Biochemist: How does a nanobody grip a surface where acidic side chains sit among hydrophobic ones and exposed strand backbone? Our target is an AbrB/MazE/SpoVT family DNA-binding domain-containing protein from Alphaproteobacteria.

The target sequence: MAQQKRIDITNLAETAIRGHRFVSFDVAMNGHVISTIDAPLLSGRILWSQAAIHGFGDFDTTEQHQIEDQVGSAITPEPRRGH

The starting nanobody: EVQLVESGGGLVQPGGSLRLSCAASGFTVSSYIMSWVRQAPGKGLEWIGRIRPDGDTGYNPSLKSLVTISRDNSKNTLYLQMNSLRAEDTATYYCATMKDLNDPDSRDYWGQGTTVTVSS

Folding the sequences together gives this model.
């Protein structure tokens, strides 16, 4: 019987330059930080092919979606062009 | 009055090395996650890497062997060392802070950039 995995995101930071967004965050699995991920965002989603994953973190598609959902819930709405 | 001023760009030959500087004022560089990004002519922005307050670095996997981020806290300055430069490294390079999303008063700032041209 598979154990339920709980993924949490901590230490989420971002920078936005000319509307391009980049994030850095830690991934905790079952309460333990196992990875740090640095990645560009494209249309609010992580561009996994260009993500730097530090530590232990072979994330399958389900885990990637859980990570993206939590990042998406936490990120700042796209800034308006306001100079 | 936060300010980030990049410098050290210029013309360099392929295979050469260059160190870019980012002088900060209005905040302490060691208190923020600091990052470097670049934009080549006609291309989108490419993230290079970042350094956390505790000194931990992370890099774009495609650039990891060519770049090193460091800082000098006594000069409140961030650095980007680039080695084995190629024509595709021609770009404007920006330093930036990263916004801590758990702090509603946190903001990301970036400079005007410094231009590196790698000419064969």
């Amino acid at each position: 019987m598979a154990q339920q995995k709980r993924i949490d995101i901590t230490n989420l930071a971002e920078t936005a330059i000319r509307g391009h967004r980049f994030v850095s965050f830690d991934v905790a699995m079952n309460g333990h930080v196992i990875s740090t991920i640095d990645a560009p965002l494209l249309s609010g989603r992580i561009l996994w092919s260009q993500a730097a994953i530090h530590g232990f973190g072979d994330f399958d598609t389900t885990e990637q979606h859980q990570i993206e959902d939590q990042v998406g819930s936490a990120i700042t709405p796209e800034p308006r062009r306001g100079h | 009055e936060v300010q980030l001023v990049e410098s050290g760009g210029g013309l360099v030959q392929p295979g050469g090395s260059l160190r870019l500087s980012c002088a900060a004022s209005g905040f302490t560089v060691s208190s923020y996650i600091m990052s470097w990004v670049r934009q080549a002519p006609g291309k989108g922005l490419e993230w290079i890497g970042r350094i956390r307050p505790d000194g931990d670095t992370g890099y774009n996997p495609s650039l990891k062997s060519l770049v090193t981020i460091s800082r000098d806290n006594s000069k409140n300055t961030l650095y980007l060392q680039m080695n084995s430069l190629r024509a595709e490294d021609t770009a404007t390079y920006y330093c930036a802070t990263m916004k801590d999303l758990n702090d509603p008063d946190s903001r990301d700032y970036w400079g005007q950039g410094t231009t590196v041209t790698v000419s064969s």

Structural biologist: Every structure and outcome here is computed, with no experimental confirmation. Numbering runs sequentially along each chain, without an antibody scheme. Each variant makes swaps in the incumbent, the best nanobody so far.

Biochemist: Does p.Met98Ile, in CDR3, raise, lower or preserve binding?

Structural biologist: It sharply lowers predicted binding. Met98 lies against the target's Ala13, Glu14, Thr15, Val23 and Ser24, and with isoleucine the nanobody cannot be placed reliably. A shorter, beta-branched side chain probably cannot follow that surface as flexible methionine does.

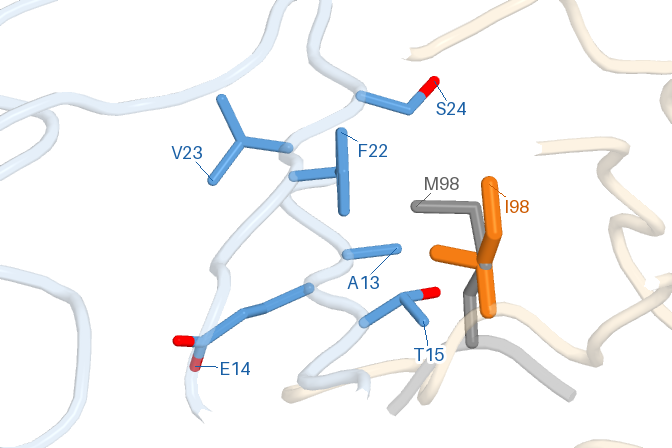
The p.Met98Ile swap, old side chain gray and new orange, with target residues including Ala13, Glu14 and Ser24 in blue. Each close-up shows one of several predicted models, with close polar atoms joined by dashes; the text goes by what most predictions agree on, which may be fewer bonds.

Biochemist: What is the effect of p.Gly58Ser/p.Thr97Gly?

Structural biologist: Positive, by prediction, so this becomes the incumbent. In CDR2, Gly58 only grazes the target's Asp38 and His54, whereas serine hydrogen-bonds to both and rests against the histidine. In CDR3, Gly97 loses threonine's backbone hydrogen bond to target Thr15. The new hydroxyl looks helpful, but this pair cannot apportion credit.

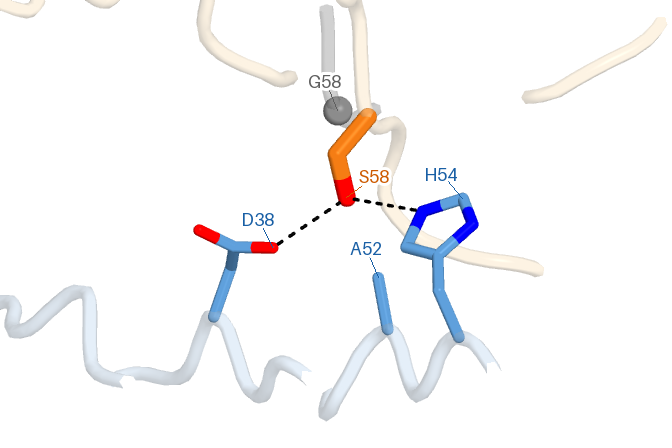
The p.Gly58Ser swap beside target Asp38, Ala52 and His54.

Biochemist: What happens with p.Ile33Ser, in CDR1?

Structural biologist: Predicted binding improves, and Ser33 is kept. Isoleucine skims the target's Ala13 and Ser24, while serine makes no lasting contact. Binder Arg50 gains a hydrogen bond to target Ser24, although binder Met98 loses some packing. Removing bulk may let neighbouring side chains settle better.

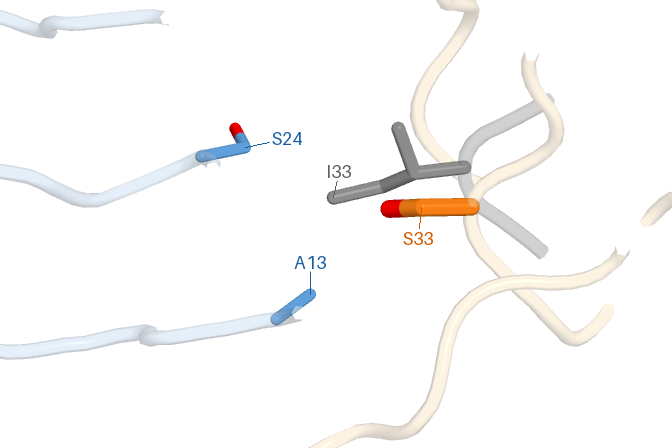
The p.Ile33Ser swap with target Ala13 and Ser24.

Biochemist: Is p.Arg52Ser a poorer binder than the incumbent?

Structural biologist: Yes, far poorer in the prediction. Arg52, in CDR2, forms a salt bridge with target Asp26. Serine has neither the charge nor the reach, which may be why no dependable complex emerges.

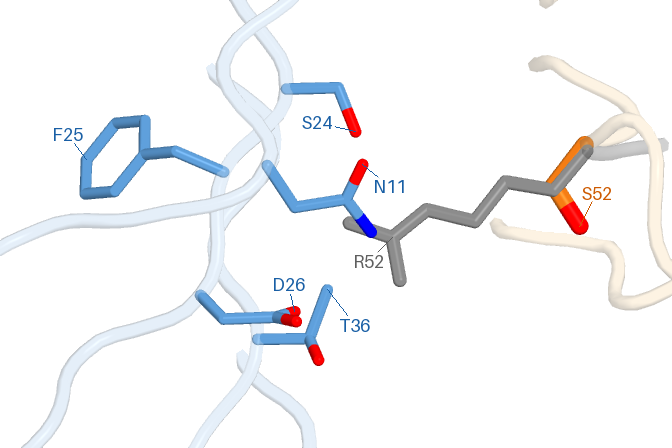
The p.Arg52Ser swap laid onto the earlier pose, with target Ser24, Asp26 and Thr36.

Biochemist: Which way does p.Arg52Asn/p.Asp56Gly move binding, if at all?

Structural biologist: It greatly lowers expected binding, leaving the docking uncertain. Asparagine cannot replace the salt bridge to target Asp26. Binder Asp56, also in CDR2, only brushes target His54, so I suspect the lost arginine, though glycine could also loosen the loop.

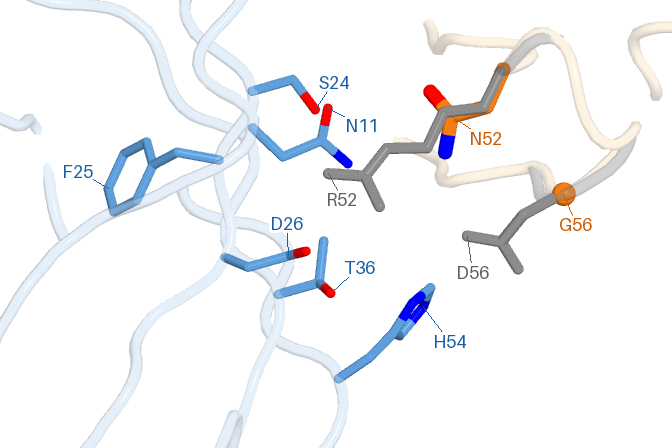
The p.Arg52Asn/p.Asp56Gly swaps laid onto the earlier pose, with target Asp26, Thr36 and His54.

Biochemist: What is the effect of p.Asp100Asn?

Structural biologist: Neutral, as modelled, so the incumbent stays. Either residue at this CDR3 position sits at the fringe of target Leu12 and Ala13. Binder Asp108 gains a hydrogen bond to target Thr15, but the charge at 100 seems to matter little.

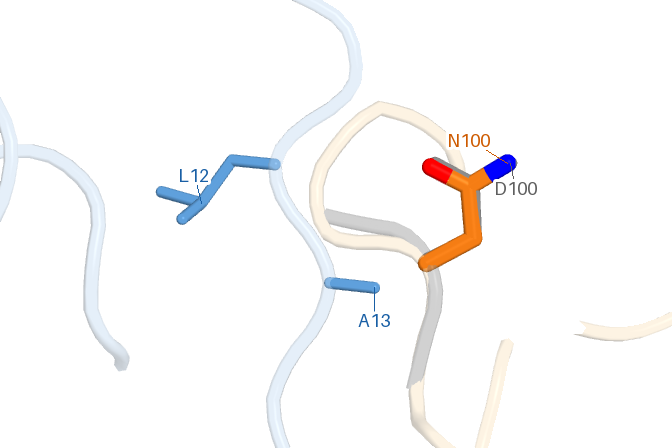
The p.Asp100Asn swap near target Leu12 and Ala13.

Biochemist: What happens if we go with p.Ser33Ile/p.Met98Tyr?

Structural biologist: Computed binding gets much weaker. The incumbent's Met98 rests on target Ala13 and Glu14, while its Ser33 has no stable target partner. Enlarging both may crowd the interface, but there is no trustworthy arrangement to inspect, and neither swap can be blamed alone.

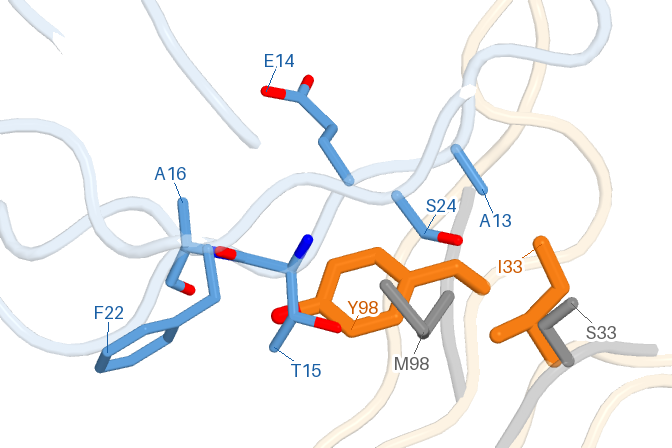
The p.Ser33Ile/p.Met98Tyr swaps laid onto the earlier pose, with target Ala13, Glu14 and Ser24.

Biochemist: Is p.Met98Tyr/p.Asp100Asn poorer than the incumbent?

Structural biologist: No, it is predicted to be equivalent, and is not adopted. Tyr98 keeps contact with target Ala13 and Glu14 and extends to Thr15, Val23 and Ser24. Binder Asn100 stays peripheral. Tyrosine thus appears acceptable here, hinting that its earlier trouble depends on Ile33 in the binder.

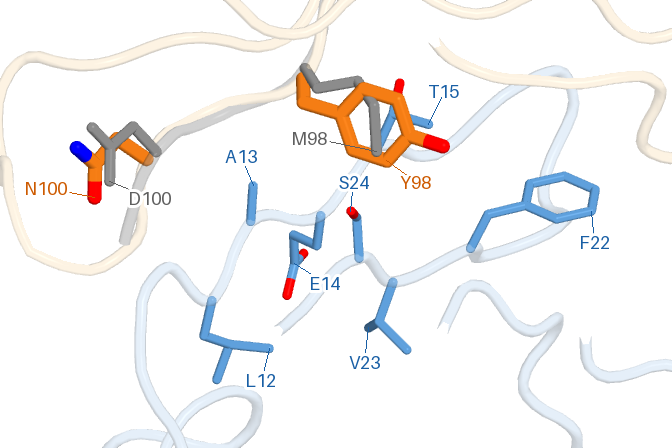
The p.Met98Tyr/p.Asp100Asn swaps with target Leu12 through Thr15 and Phe22 through Ser24.

Biochemist: Does p.Arg52Gln raise, lower or preserve binding?

Structural biologist: It lowers predicted binding severely, with no convincing placement. Glutamine is longer than serine or asparagine, yet still cannot form a salt bridge with target Asp26. Polarity alone apparently does not substitute for arginine.

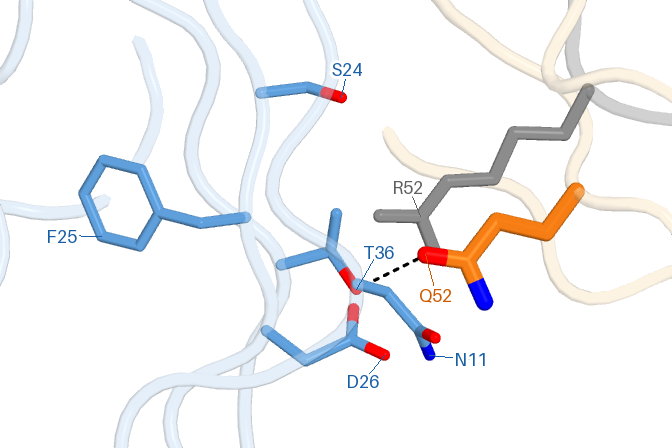
The p.Arg52Gln swap with target Ser24, Phe25 and Asp26.

Biochemist: What is the effect of p.Gly97Thr?

Structural biologist: Positive in the model, so the restored threonine joins the incumbent. Glycine has no persistent contact by now, and threonine only grazes target Glu14 and Thr15, but binder Ser35 gains a hydrogen bond to that Thr15. Threonine may steady the base of CDR3. This also suggests that Ser58 drives the earlier paired gain.

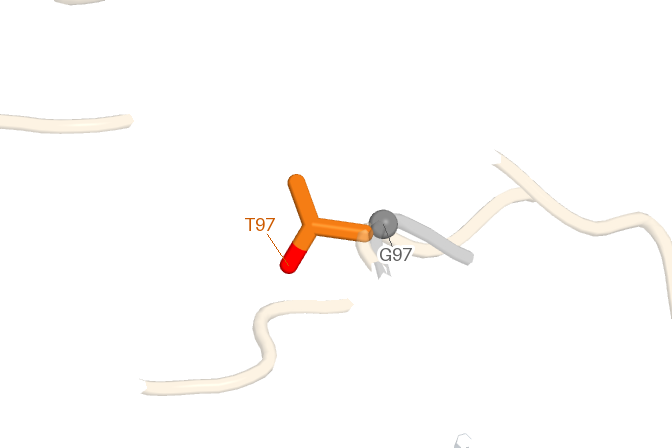
The p.Gly97Thr swap, with no target residue close enough to draw.

Biochemist: What happens to binding with p.Met98Asn?

Structural biologist: It is predicted to get far weaker. Methionine's packing against target Ala13 and Glu14 gives way to a complex that cannot be positioned with confidence. Asparagine is probably too short and polar for this spot.

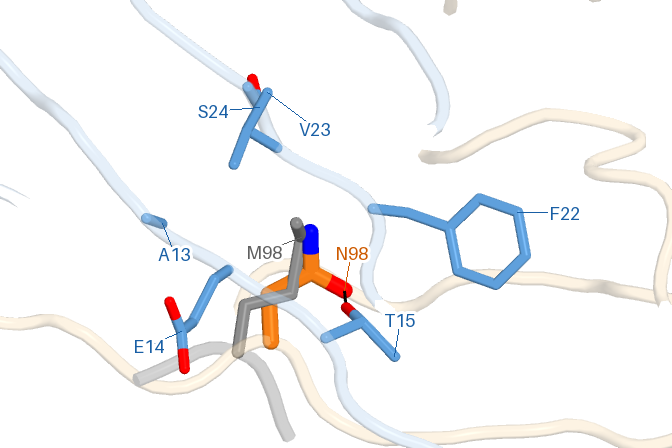
The p.Met98Asn swap with target Ala13, Glu14 and Phe22.

Biochemist: Is p.Arg50Lys/p.Asn102Gly a poorer binder?

Structural biologist: Yes, much poorer by prediction. In CDR2, Lys50 keeps arginine's salt bridge to target Asp38 and hydrogen bond to Ser24. In CDR3, position 102 goes from no steady contact to brushing target Leu12. However, binder Arg52 loses its bridge to target Asp26, and binder Ser35 its bond to target Thr15. The damage may be indirect, and either swap could contribute.

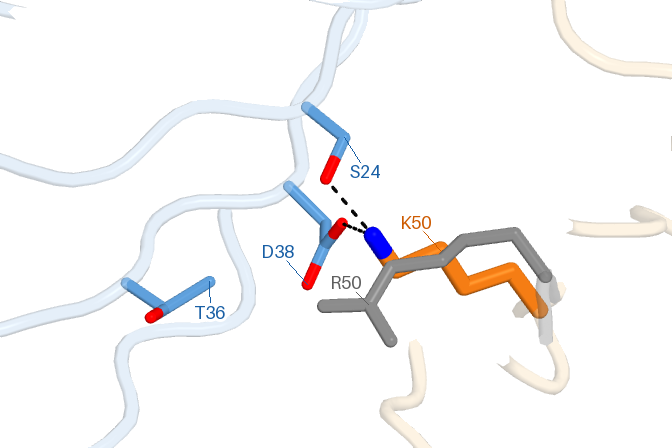
The p.Arg50Lys swap with target Ser24, Thr36 and Asp38.

Biochemist: Does p.Leu101Ile strengthen, weaken or preserve binding?

Structural biologist: It preserves modelled binding, and leucine stays. Both residues pair their CDR3 backbone with that of target Leu12 and nestle against Leu12 and Ile75. Isoleucine trades contact with target Glu14 for Ala74. Either hydrophobic shape seems to serve.

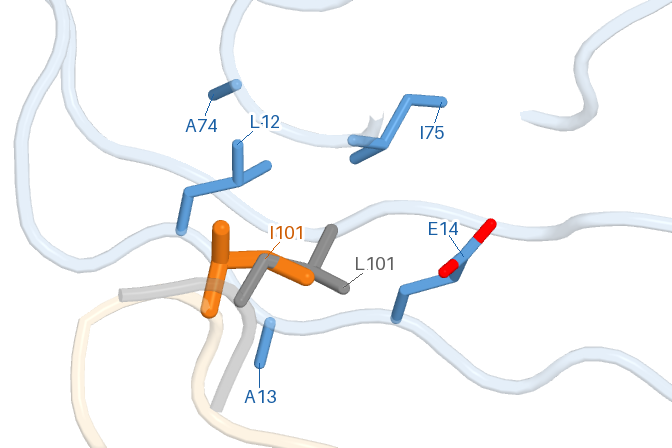
The p.Leu101Ile swap with target Leu12, Glu14, Ala74 and Ile75.

Biochemist: And the effect of p.Ser58Arg, briefly?

Structural biologist: Strongly negative, as computed. Serine's hydrogen bonds to target Asp38 and His54 disappear, and arginine lies against target Thr36 instead. Even with an acid nearby, a small hydroxyl appears to fit better than a long cation.

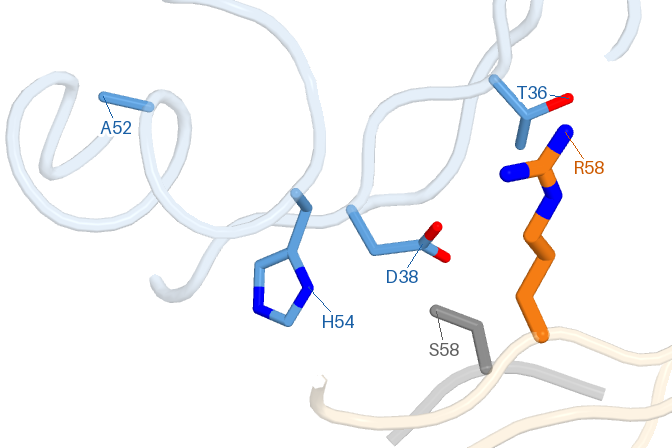
The p.Ser58Arg swap with target Thr36, Asp38 and His54.

Biochemist: What happens if we take p.Asn102Thr?

Structural biologist: Predicted binding is roughly unchanged, so the incumbent stands. Asparagine has no regular target partner and threonine scarcely reaches target Leu12, consistent with a position at the interface's margin.

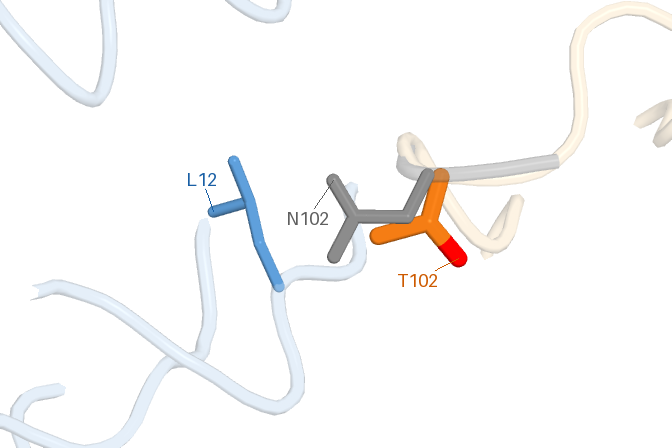
The p.Asn102Thr swap near target Leu12.

Biochemist: Is p.Arg50Asn/p.Asp100Phe poorer than the incumbent?

Structural biologist: Yes, it is expected to bind far more poorly. Asn50 hydrogen-bonds to target Asp38 but loses the salt bridge, while Phe100 leans on target Ala13. Binder Arg52 picks up a bridge to that Asp38, and binder Ser58 and Ser35 lose their bonds to target His54 and Thr15, respectively. Losing Arg50 plausibly disturbs the polar network, though phenylalanine's share is unresolved.

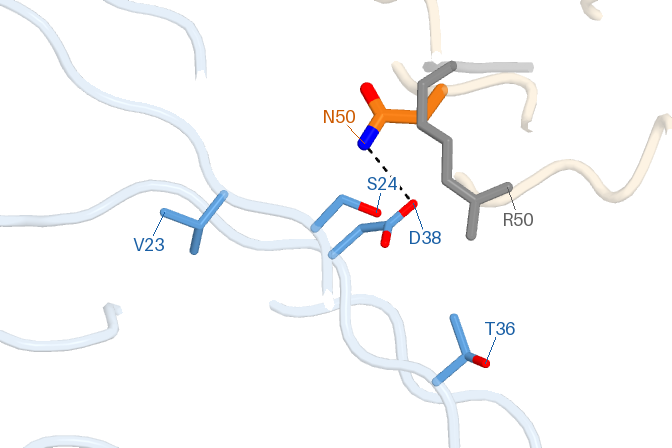
The p.Arg50Asn swap with target Ser24, Thr36 and Asp38.

Biochemist: Does p.Met98Val/p.Leu101Ile raise, lower or preserve binding?

Structural biologist: It lowers predicted binding greatly. Val98 still meets target Ala13 and Glu14, and Ile101 keeps the backbone bond to target Leu12, so the contacts do not explain the drop. Since p.Leu101Ile alone is neutral, valine is the likelier cause, echoing beta-branched isoleucine at 98.

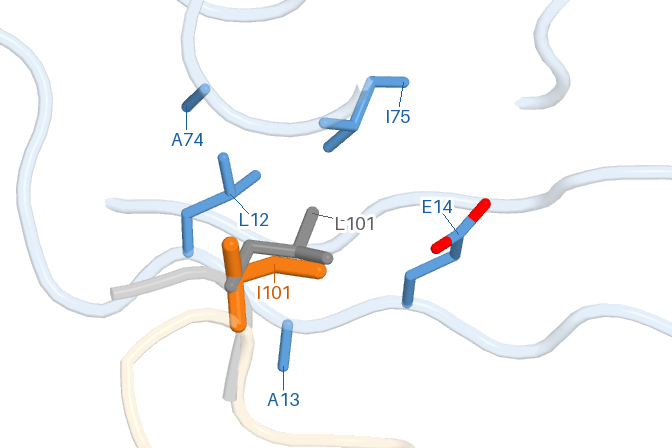
The p.Leu101Ile swap with target Leu12, Ala13, Glu14 and Ile75.

Biochemist: Which design comes out best overall?

Structural biologist: The one carrying p.Ile33Ser/p.Gly58Ser, with Thr97 restored. Its predicted binding is far better than the starting nanobody's, with moderate confidence in the interface.

Its sequence: EVQLVESGGGLVQPGGSLRLSCAASGFTVSSYSMSWVRQAPGKGLEWIGRIRPDGDTSYNPSLKSLVTISRDNSKNTLYLQMNSLRAEDTATYYCATMKDLNDPDSRDYWGQGTTVTVSS

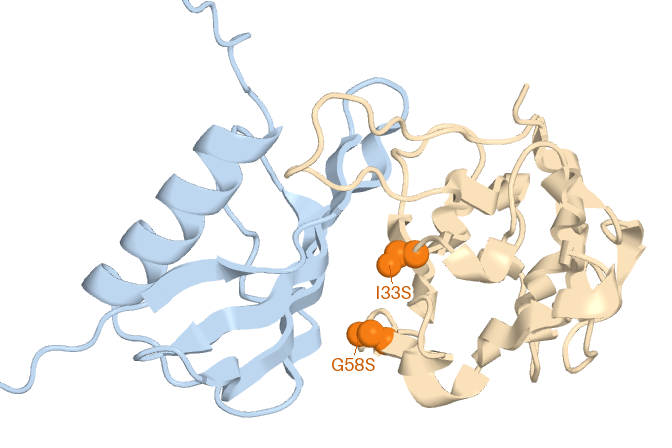
The whole final complex, target pale blue and binder pale orange, with side chains that differ from the start as orange spheres.

Biochemist: So what does this target want from a binder?

Structural biologist: The predictions favor a polar network from CDR2: Arg52 for the target's Asp26, Arg50 for its Asp38 and Ser24, and a small Ser58 for its Asp38 and His54. Behind those contacts, they prefer serine to isoleucine at binder position 33, and threonine to glycine at 97.

In CDR3, they favor backbone pairing of Lys99 and Leu101 with the target's Glu14 and Leu12, leucine or isoleucine at 101, and methionine at 98, where tyrosine appears tolerable alongside Ser33. The framework's Val37, Leu45, Trp47 and Trp110 cover the target's Ile17 and Phe22, and its Gln39 hydrogen-bonds to target Arg18, though no swap tests these.

The predictions argue against neutral replacements for Arg52, short or beta-branched residues at 98, arginine at 58, and bulk at 33 and 98 together. Replacing Arg50 also looks risky, even with lysine, although that evidence comes only from paired swaps. Mild polar changes at binder positions 100 and 102 make little predicted difference.